The starting design is a nanobody, a single antibody domain, modelled against D,D-heptose 1,7-bisphosphate phosphatase from Desulfobacterales.

Target: MDSDTEKLIKENENSPVIFLDRDGVINQDSPEYIKNRSEFHFIPGSIEAIRLLTQNSFTCIVISNQSMVNRKISTLKDLMEIHSYMLSELNSQGGHIHDIFYCPHKPDENCMCRKPKPAMIEAAASKYSIDISQSIMIGDSLKDIQCAHNAGCHAILVRTGNGKKTESLLSENGLKTSFVADCLLDAAKWVVKN

Starting nanobody: EVQLVESGGGLVQPGGSLRLSCAASGRTIGYLANGWFRQAPGKGRELVASISSVFGMTYYPDSVEGRFTISRDNAKRMVYLQMNSLRAEDTAVYYCAALFKDPSGEIELYWGQGTQVTVSS

Backbone model:
Amino acid sequence: MDSDTEKLIKENENSPVIFLDRDGVINQDSPEYIKNRSEFHFIPGSIEAIRLLTQNSFTCIVISNQSMVNRKISTLKDLMEIHSYMLSELNSQGGHIHDIFYCPHKPDENCMCRKPKPAMIEAAASKYSIDISQSIMIGDSLKDIQCAHNAGCHAILVRTGNGKKTESLLSENGLKTSFVADCLLDAAKWVVKN
Amino acid sequence: EVQLVESGGGLVQPGGSLRLSCAASGRTIGYLANGWFRQAPGKGRELVASISSVFGMTYYPDSVEGRFTISRDNAKRMVYLQMNSLRAEDTAVYYCAALFKDPSGEIELYWGQGTQVTVSS
């Protein structure tokens, strides 16, 4: 194998990483929070979407704000049980989430990790040697799109969850996305086509 | 399981232009990138353009930058190389390459048969 063939391989051997919001993207959102496993319901098509991304060699990492923990609405144990259930159901269908990063803080705690701050994406990139500039954040809220811009990665907005409202607010907030999808499955199809 | 077919080569005068095409068929799952390589007689294979999946990040070596442009039409499964301001030293067989990752994570590189480009007065 010559040096120029190795150059093509080295520059491209890692698929873009897909950062995913959880609530409103993978699972149905609630204004009263998703407090335990029994309240966690996949949005139709989300399991298929993550299977499709996995089968096409995309690494998926969840990036979520989970202030219910520090608000004492639910416990860290409950959150871990939700994560275990989500991961088990995805895995049984051929989908894989490589890691989950979450922020348990309330907005008024002035933490370093809560979206739209890019720290969770940056932590994932440090841990896994990810090229953020080739990565994608898929979310349903302004803070997800802003988080992508703050991190220097591409953004896709889904219209599930708060996404229809978010779409109407992008221009006035000076935010752009690479694509606006009806749902996570539509986003996944767009990603694998390109 | 991936087939690549190049076309568009030929004889052209110095300063001229050619557009090479690469048609892909077969597997689509695991696609990572395309490259164009060239090989002149008695020389090693040289990467002259590449384009990544999803966002189409491109690379060109200094020898062709500003003269060559790689592009992709995903709907037609076509990759193109627009070659402008051609020079005698661009004379070579040009190969389309496609980079894939299989489900086990192994890297697979597919090649076309090549198309001759000759730049001569």

Numbering runs sequentially along each chain, without an antibody numbering scheme. The nanobody's framework residues F37 and L47, with L99 and I107 of its CDR3 loop, lie against the target's N-terminal helix. In CDR2, V54 pairs its backbone with the target's N194, while F55 rests on the target's I136, H154, S178 and W190.

All structures and outcomes here are computed, not measured, and reflect how a model rates each variant's interface. Swaps are always in the nanobody, and the starting design is the first lead.

## Variant 1

G30K and L32Y change CDR1, where glycine has no steady contact and leucine meets the target's E13 and S15. Y59E replaces a ring lying on target K7, and L109A shortens a side chain grazing the helix. The variant scores far below the current lead. No reliable pose emerges, so the cause stays open.

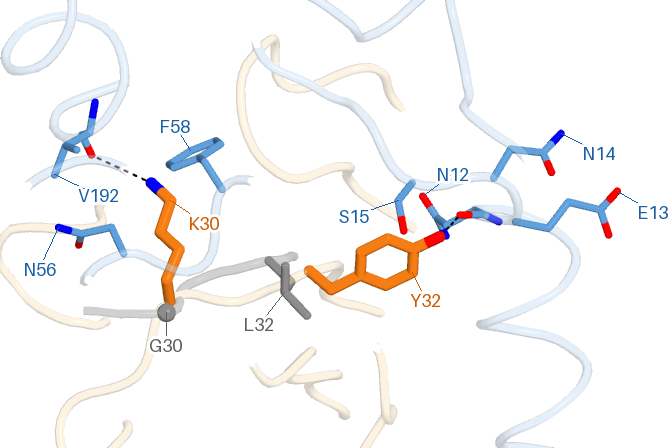
L32Y and G30K near target E13, S15 and N56, with old side chains gray, new ones orange and target residues blue. Dashes in these pictures mark polar contacts in a single prediction; only those that persist from model to model count as bonds in the text.

## Variant 2

I29D puts a charge beside the target's N56, and S50V adds a methyl-bearing branch near its L8. L32V and I107V shorten side chains that both touch target E13. The calculation strongly disfavors the set and cannot place it with confidence. Shorter side chains may no longer reach the target.

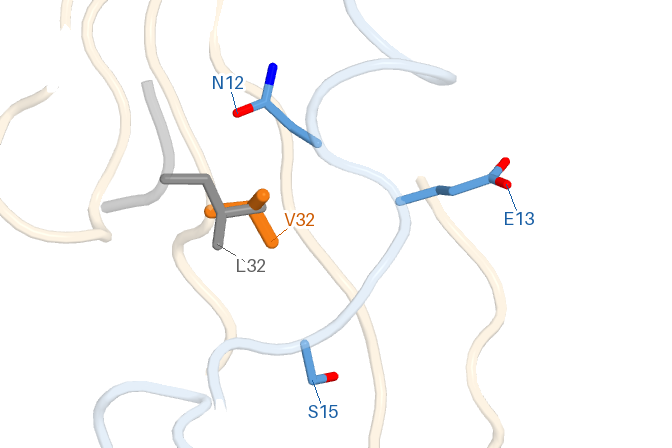
L32V beside target N12, E13 and S15.

## Variant 3

I29P and M57K replace residues that only brush the target, at N56 and Q134 respectively. I107Y puts a ring where isoleucine covers target I9 and E13.

This variant scores above the current lead, and all three swaps are carried forward. Y107 keeps the same partners, K57 settles against target Q134, and the nanobody's R45 gains a salt bridge to target D2, although some contacts with N12 and E13 fade. Fuller packing may explain the gain, but no swap is tested alone.

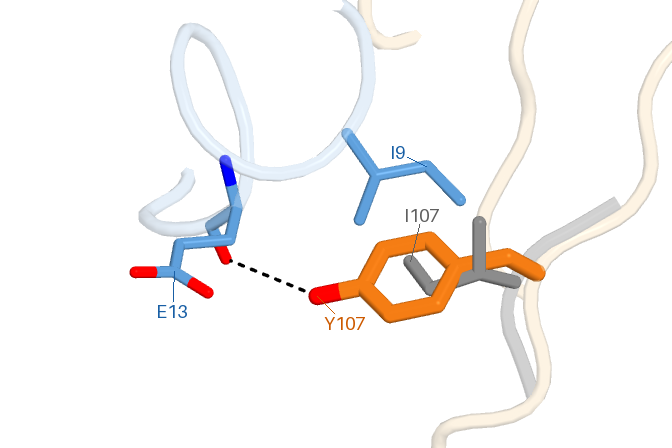
I107Y against target I9 and E13.

## Variant 4

G35S adds a side chain near the target's L8, L99D puts an acid against its L8 and I9, and K101R alters a residue whose backbone bonds to its S57. The result falls far below the current lead, without a dependable pose. Burying a charge against hydrophobic side chains is a plausible cost.

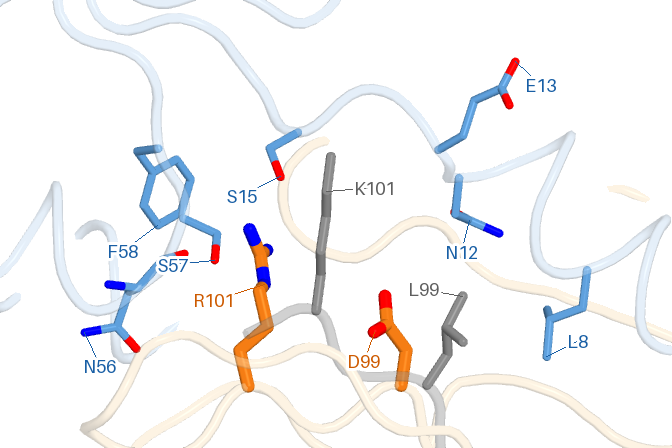
K101R and L99D overlaid on the lead's pose, near target L8, E13 and S57.

## Variant 5

S53N enlarges a residue grazing the target's P16 and N194, and F55Y adds a hydroxyl to the ring on its I136 and H154. D102Y changes a backbone partner of target S57, and Y107T removes the ring over target I9 and E13.

The calculation heavily disfavors this variant. Y55 gains a hydrogen bond to target S178, but Y102 has no steady contact and T107 hardly reaches I9. The losses in CDR3 may outweigh the new bond.

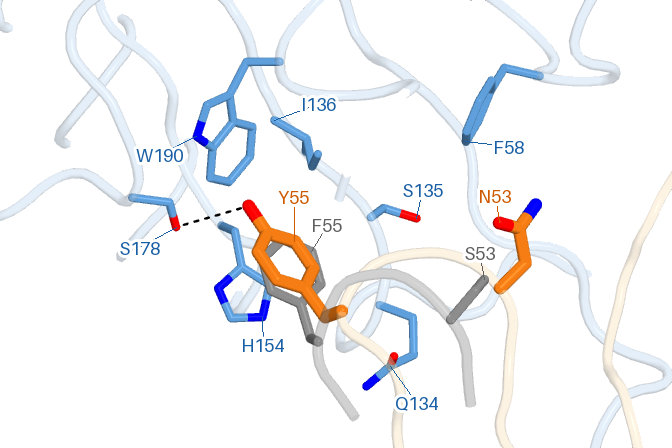
F55Y and S53N near target I136, H154, S178 and W190.

## Variant 6

F55T takes the ring off the target's I136 and H154. Y59H changes a residue now resting on target E11, and P103L frees the backbone near target Q55 and S57. The score is far below the current lead's, and the pose is uncertain. Threonine probably covers too little of the patch around I136.

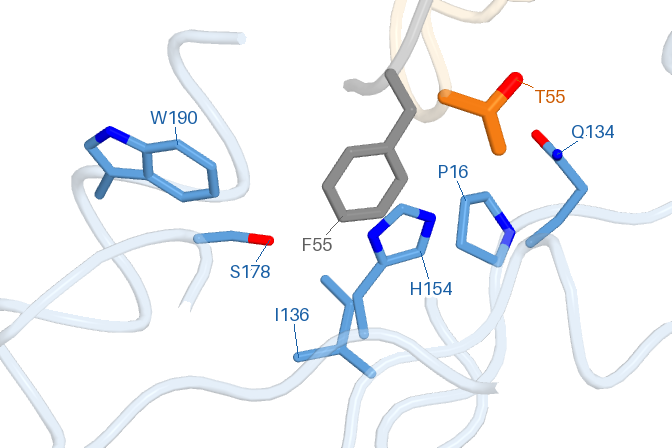
F55T overlaid on the lead's pose, near target I136, H154 and W190.

## Variant 7

L32F enlarges a light contact with the target's N12 and S15. F55V shrinks the side chain on its I136 and H154, and L99I moves a branch point against its L8 and I9. The combination is strongly disfavored, with no trustworthy pose. All three remain hydrophobic, which suggests that shape also matters.

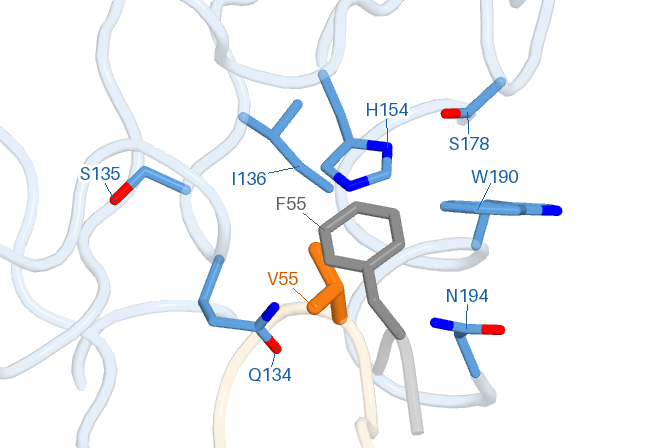
F55V near target I136, H154 and W190.

## Variant 8

F55L sets leucine at the target's I136 and H154, and D102N neutralizes the residue bonded to its S57. Y107L and L109N alter contacts with the target helix, at I9 and E13 and at T5 respectively. This variant scores well below the current lead and finds no settled pose. Disturbing both ends of the interface together may be too costly.

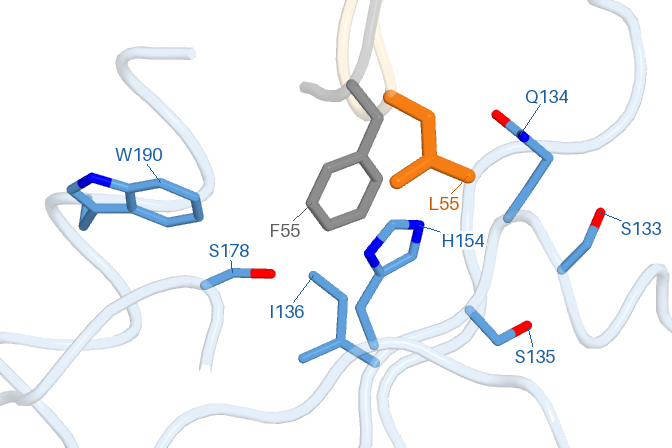
F55L overlaid on the lead's pose, near target I136, H154 and W190.

## Variant 9

G30S replaces a glycine whose backbone bonds to the target's N56. N34D adds charge near target L8, and L109T shortens a contact with target T5.

The calculation disfavors it by a wide margin. S30 touches N56 without the backbone bond. The nanobody's R45 gains a salt bridge to target D4, but L47 loses its hold there and N74 loses its bond to target N194. The lost hydrogen bonds may account for the drop.

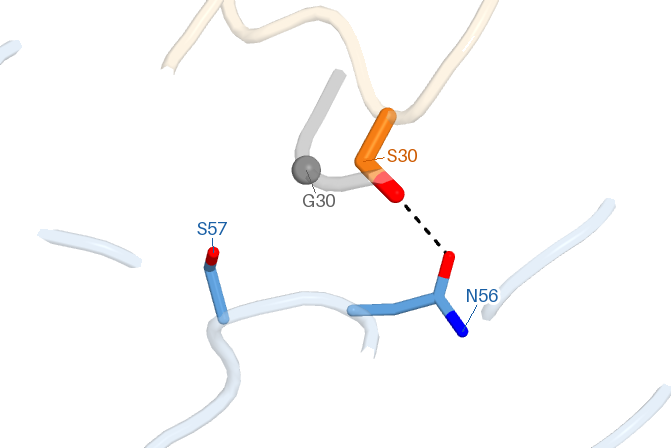
G30S beside target N56 and S57.

## Variant 10

A33L, S50N, F55W and L109W all add bulk, where the old residues meet the target's N12, L8 and N12, I136 and H154, and T5 respectively. The variant lands far below the current lead. Its pose is unresolved, so crowding is only a guess at the cause.

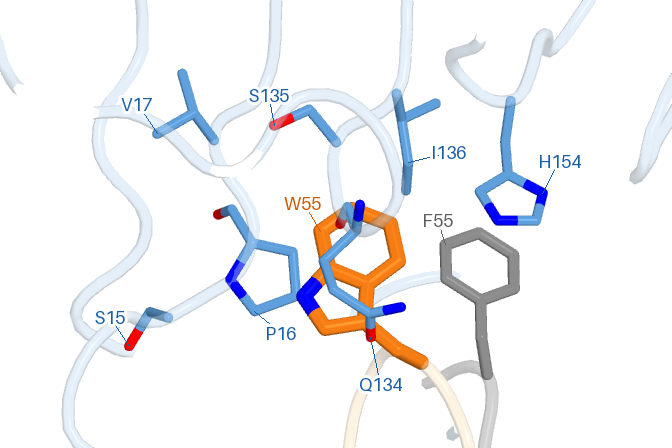
F55W overlaid on the lead's pose, near target P16, I136 and H154.

## Variant 11

Y31L changes a residue with no steady contact, and S52P stiffens CDR2 near the target's N12 and Q134. V54F enlarges the residue on target P16, F58 and N194, while F55L removes the ring on I136 and H154. These swaps are strongly disfavored and yield no convincing pose. The reshaped loop may no longer fit.

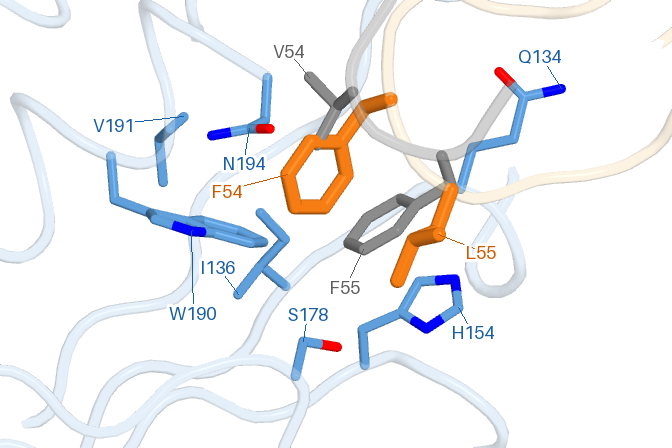
V54F and F55L near target I136, H154, W190 and N194.

## Variant 12

F55Y returns at the target's I136 and H154, joined by Y59E at its E11 and Y107R at its I9 and E13. The score drops far below the current lead's, and the model cannot settle on a pose. E59 could be repelled by target E11, while arginine may cover I9 poorly.

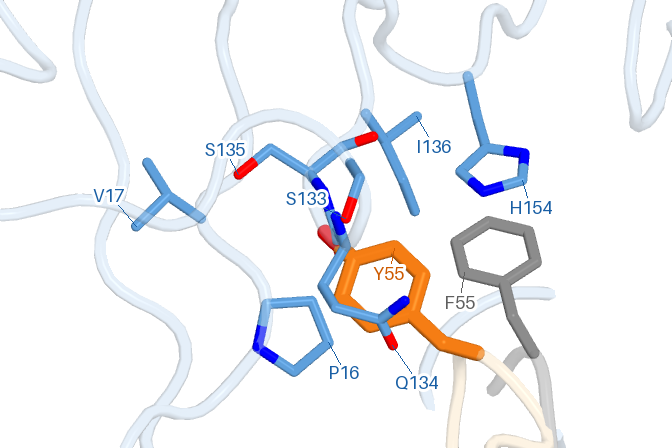
F55Y overlaid on the lead's pose, near target Q134, I136 and H154.

## Variant 13

S53T adds a methyl near the target's P16 and N194, and F55D puts an acid on its I136 and H154. D102Q changes the partner of target S57, and Y107R again faces I9 and E13. The calculation strongly disfavors the variant, leaving its placement uncertain. Charges on two largely hydrophobic contacts are a likely burden.

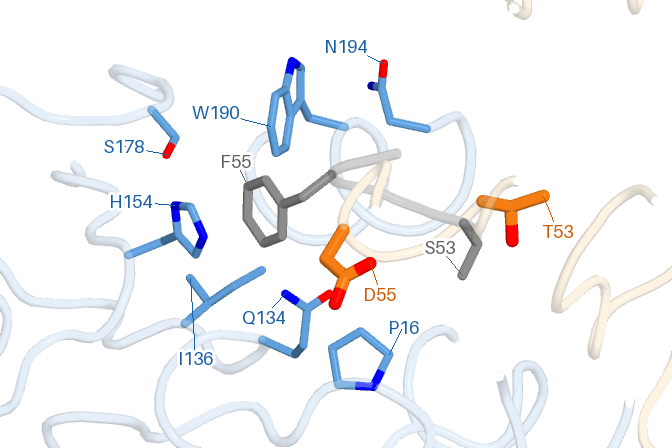
F55D and S53T overlaid on the lead's pose, near target I136, H154 and N194.

## Variant 14

P29S relaxes a residue skimming the target's Q55 and N56, and L32Y enlarges one skimming its N12 and S15. F100Y alters a ring with no steady contact.

This set scores far below the current lead. Y32 forms hydrogen bonds to target N12 and S15, but the nanobody's F37, R45 and L47 lose contacts with target T5, D2 and D4 respectively. The added bulk may shift the framework along the helix.

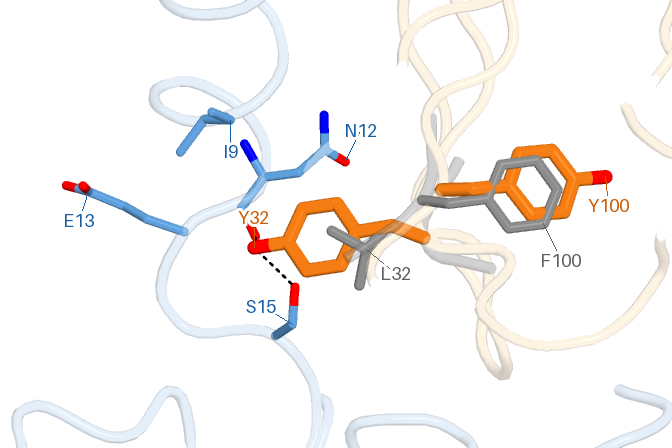
L32Y and F100Y with target I9, N12, E13 and S15.

## Variant 15

S52G removes a side chain near the target's N12 and Q134. V54F and F55L move the ring one position back, from the residue on target I136 and H154 to the one paired with N194.

The variant is heavily disfavored. F54 spreads across target P16, F58, Q134, I136 and V191, but its backbone bond to N194 disappears, as do bonds from the nanobody's G30, N74 and K101. Wider packing apparently fails to repay these losses.

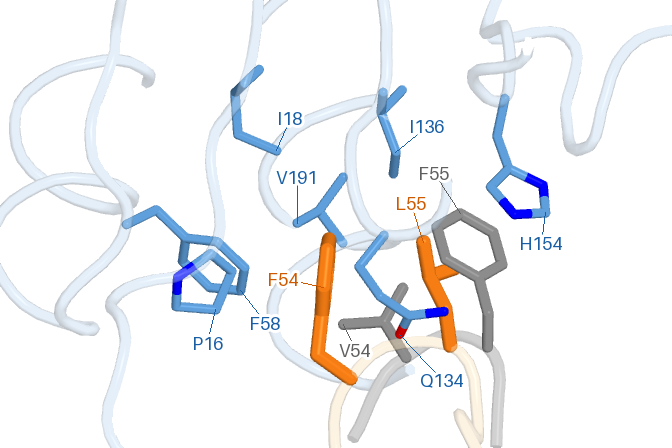
V54F and F55L among target P16, F58, I136, H154 and V191.

## Variant 16

S52K places lysine near the target's N12 and Q134, and Y59K places another at its E11. D102H removes an acid from the residue bonded to target S57, and Y107I restores isoleucine over I9 and E13.

The calculation favors this variant over the current lead, and all four swaps are kept. H102 retains the backbone bond and I107 the packing, while both lysines only graze target E11. The contacts explain little, though added positive charge may suit the acidic helix.

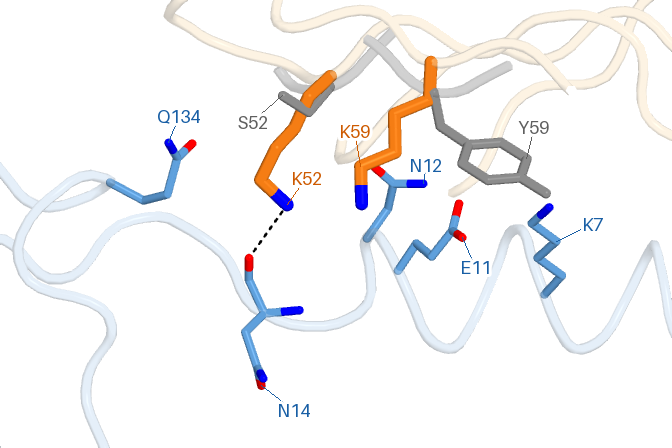
S52K and Y59K near target K7, E11, N12 and Q134.

## What the target wants

Variant 16 is the best design overall. It scores far above the start and has a confidently predicted interface, carrying I29P, S52K, M57K, Y59K and D102H.

Final nanobody: EVQLVESGGGLVQPGGSLRLSCAASGRTPGYLANGWFRQAPGKGRELVASIKSVFGKTKYPDSVEGRFTISRDNAKRMVYLQMNSLRAEDTAVYYCAALFKHPSGEIELYWGQGTQVTVSS

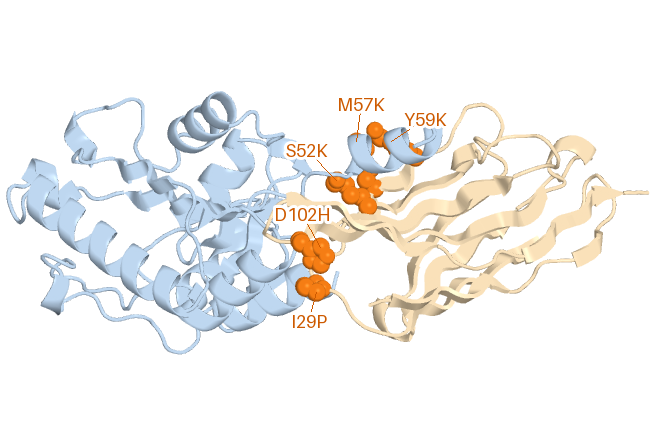
The final complex, with the target pale blue, the nanobody pale orange and side chains that differ from the start as orange spheres.

The predictions favor hydrophobic cover for the target's N-terminal helix, supplied by the nanobody's F37, L47 and L99, with isoleucine or tyrosine at 107. In CDR2 they favor a compact V54 paired with target N194, and phenylalanine at 55 against target I136, H154 and W190. Every variant replacing F55 scores far lower, though each also carries other swaps.

The favored design keeps backbone hydrogen bonds from the nanobody's G30 to target N56, and from its K101 and H102 to target S57. Lysines appear welcome at nanobody positions 52, 57 and 59, along the interface's edge. The predictions argue against acids facing the acidic helix, charges on hydrophobic contacts, and added bulk that wins local contacts at the expense of backbone bonds. Because swaps always come in groups, these preferences remain inferences.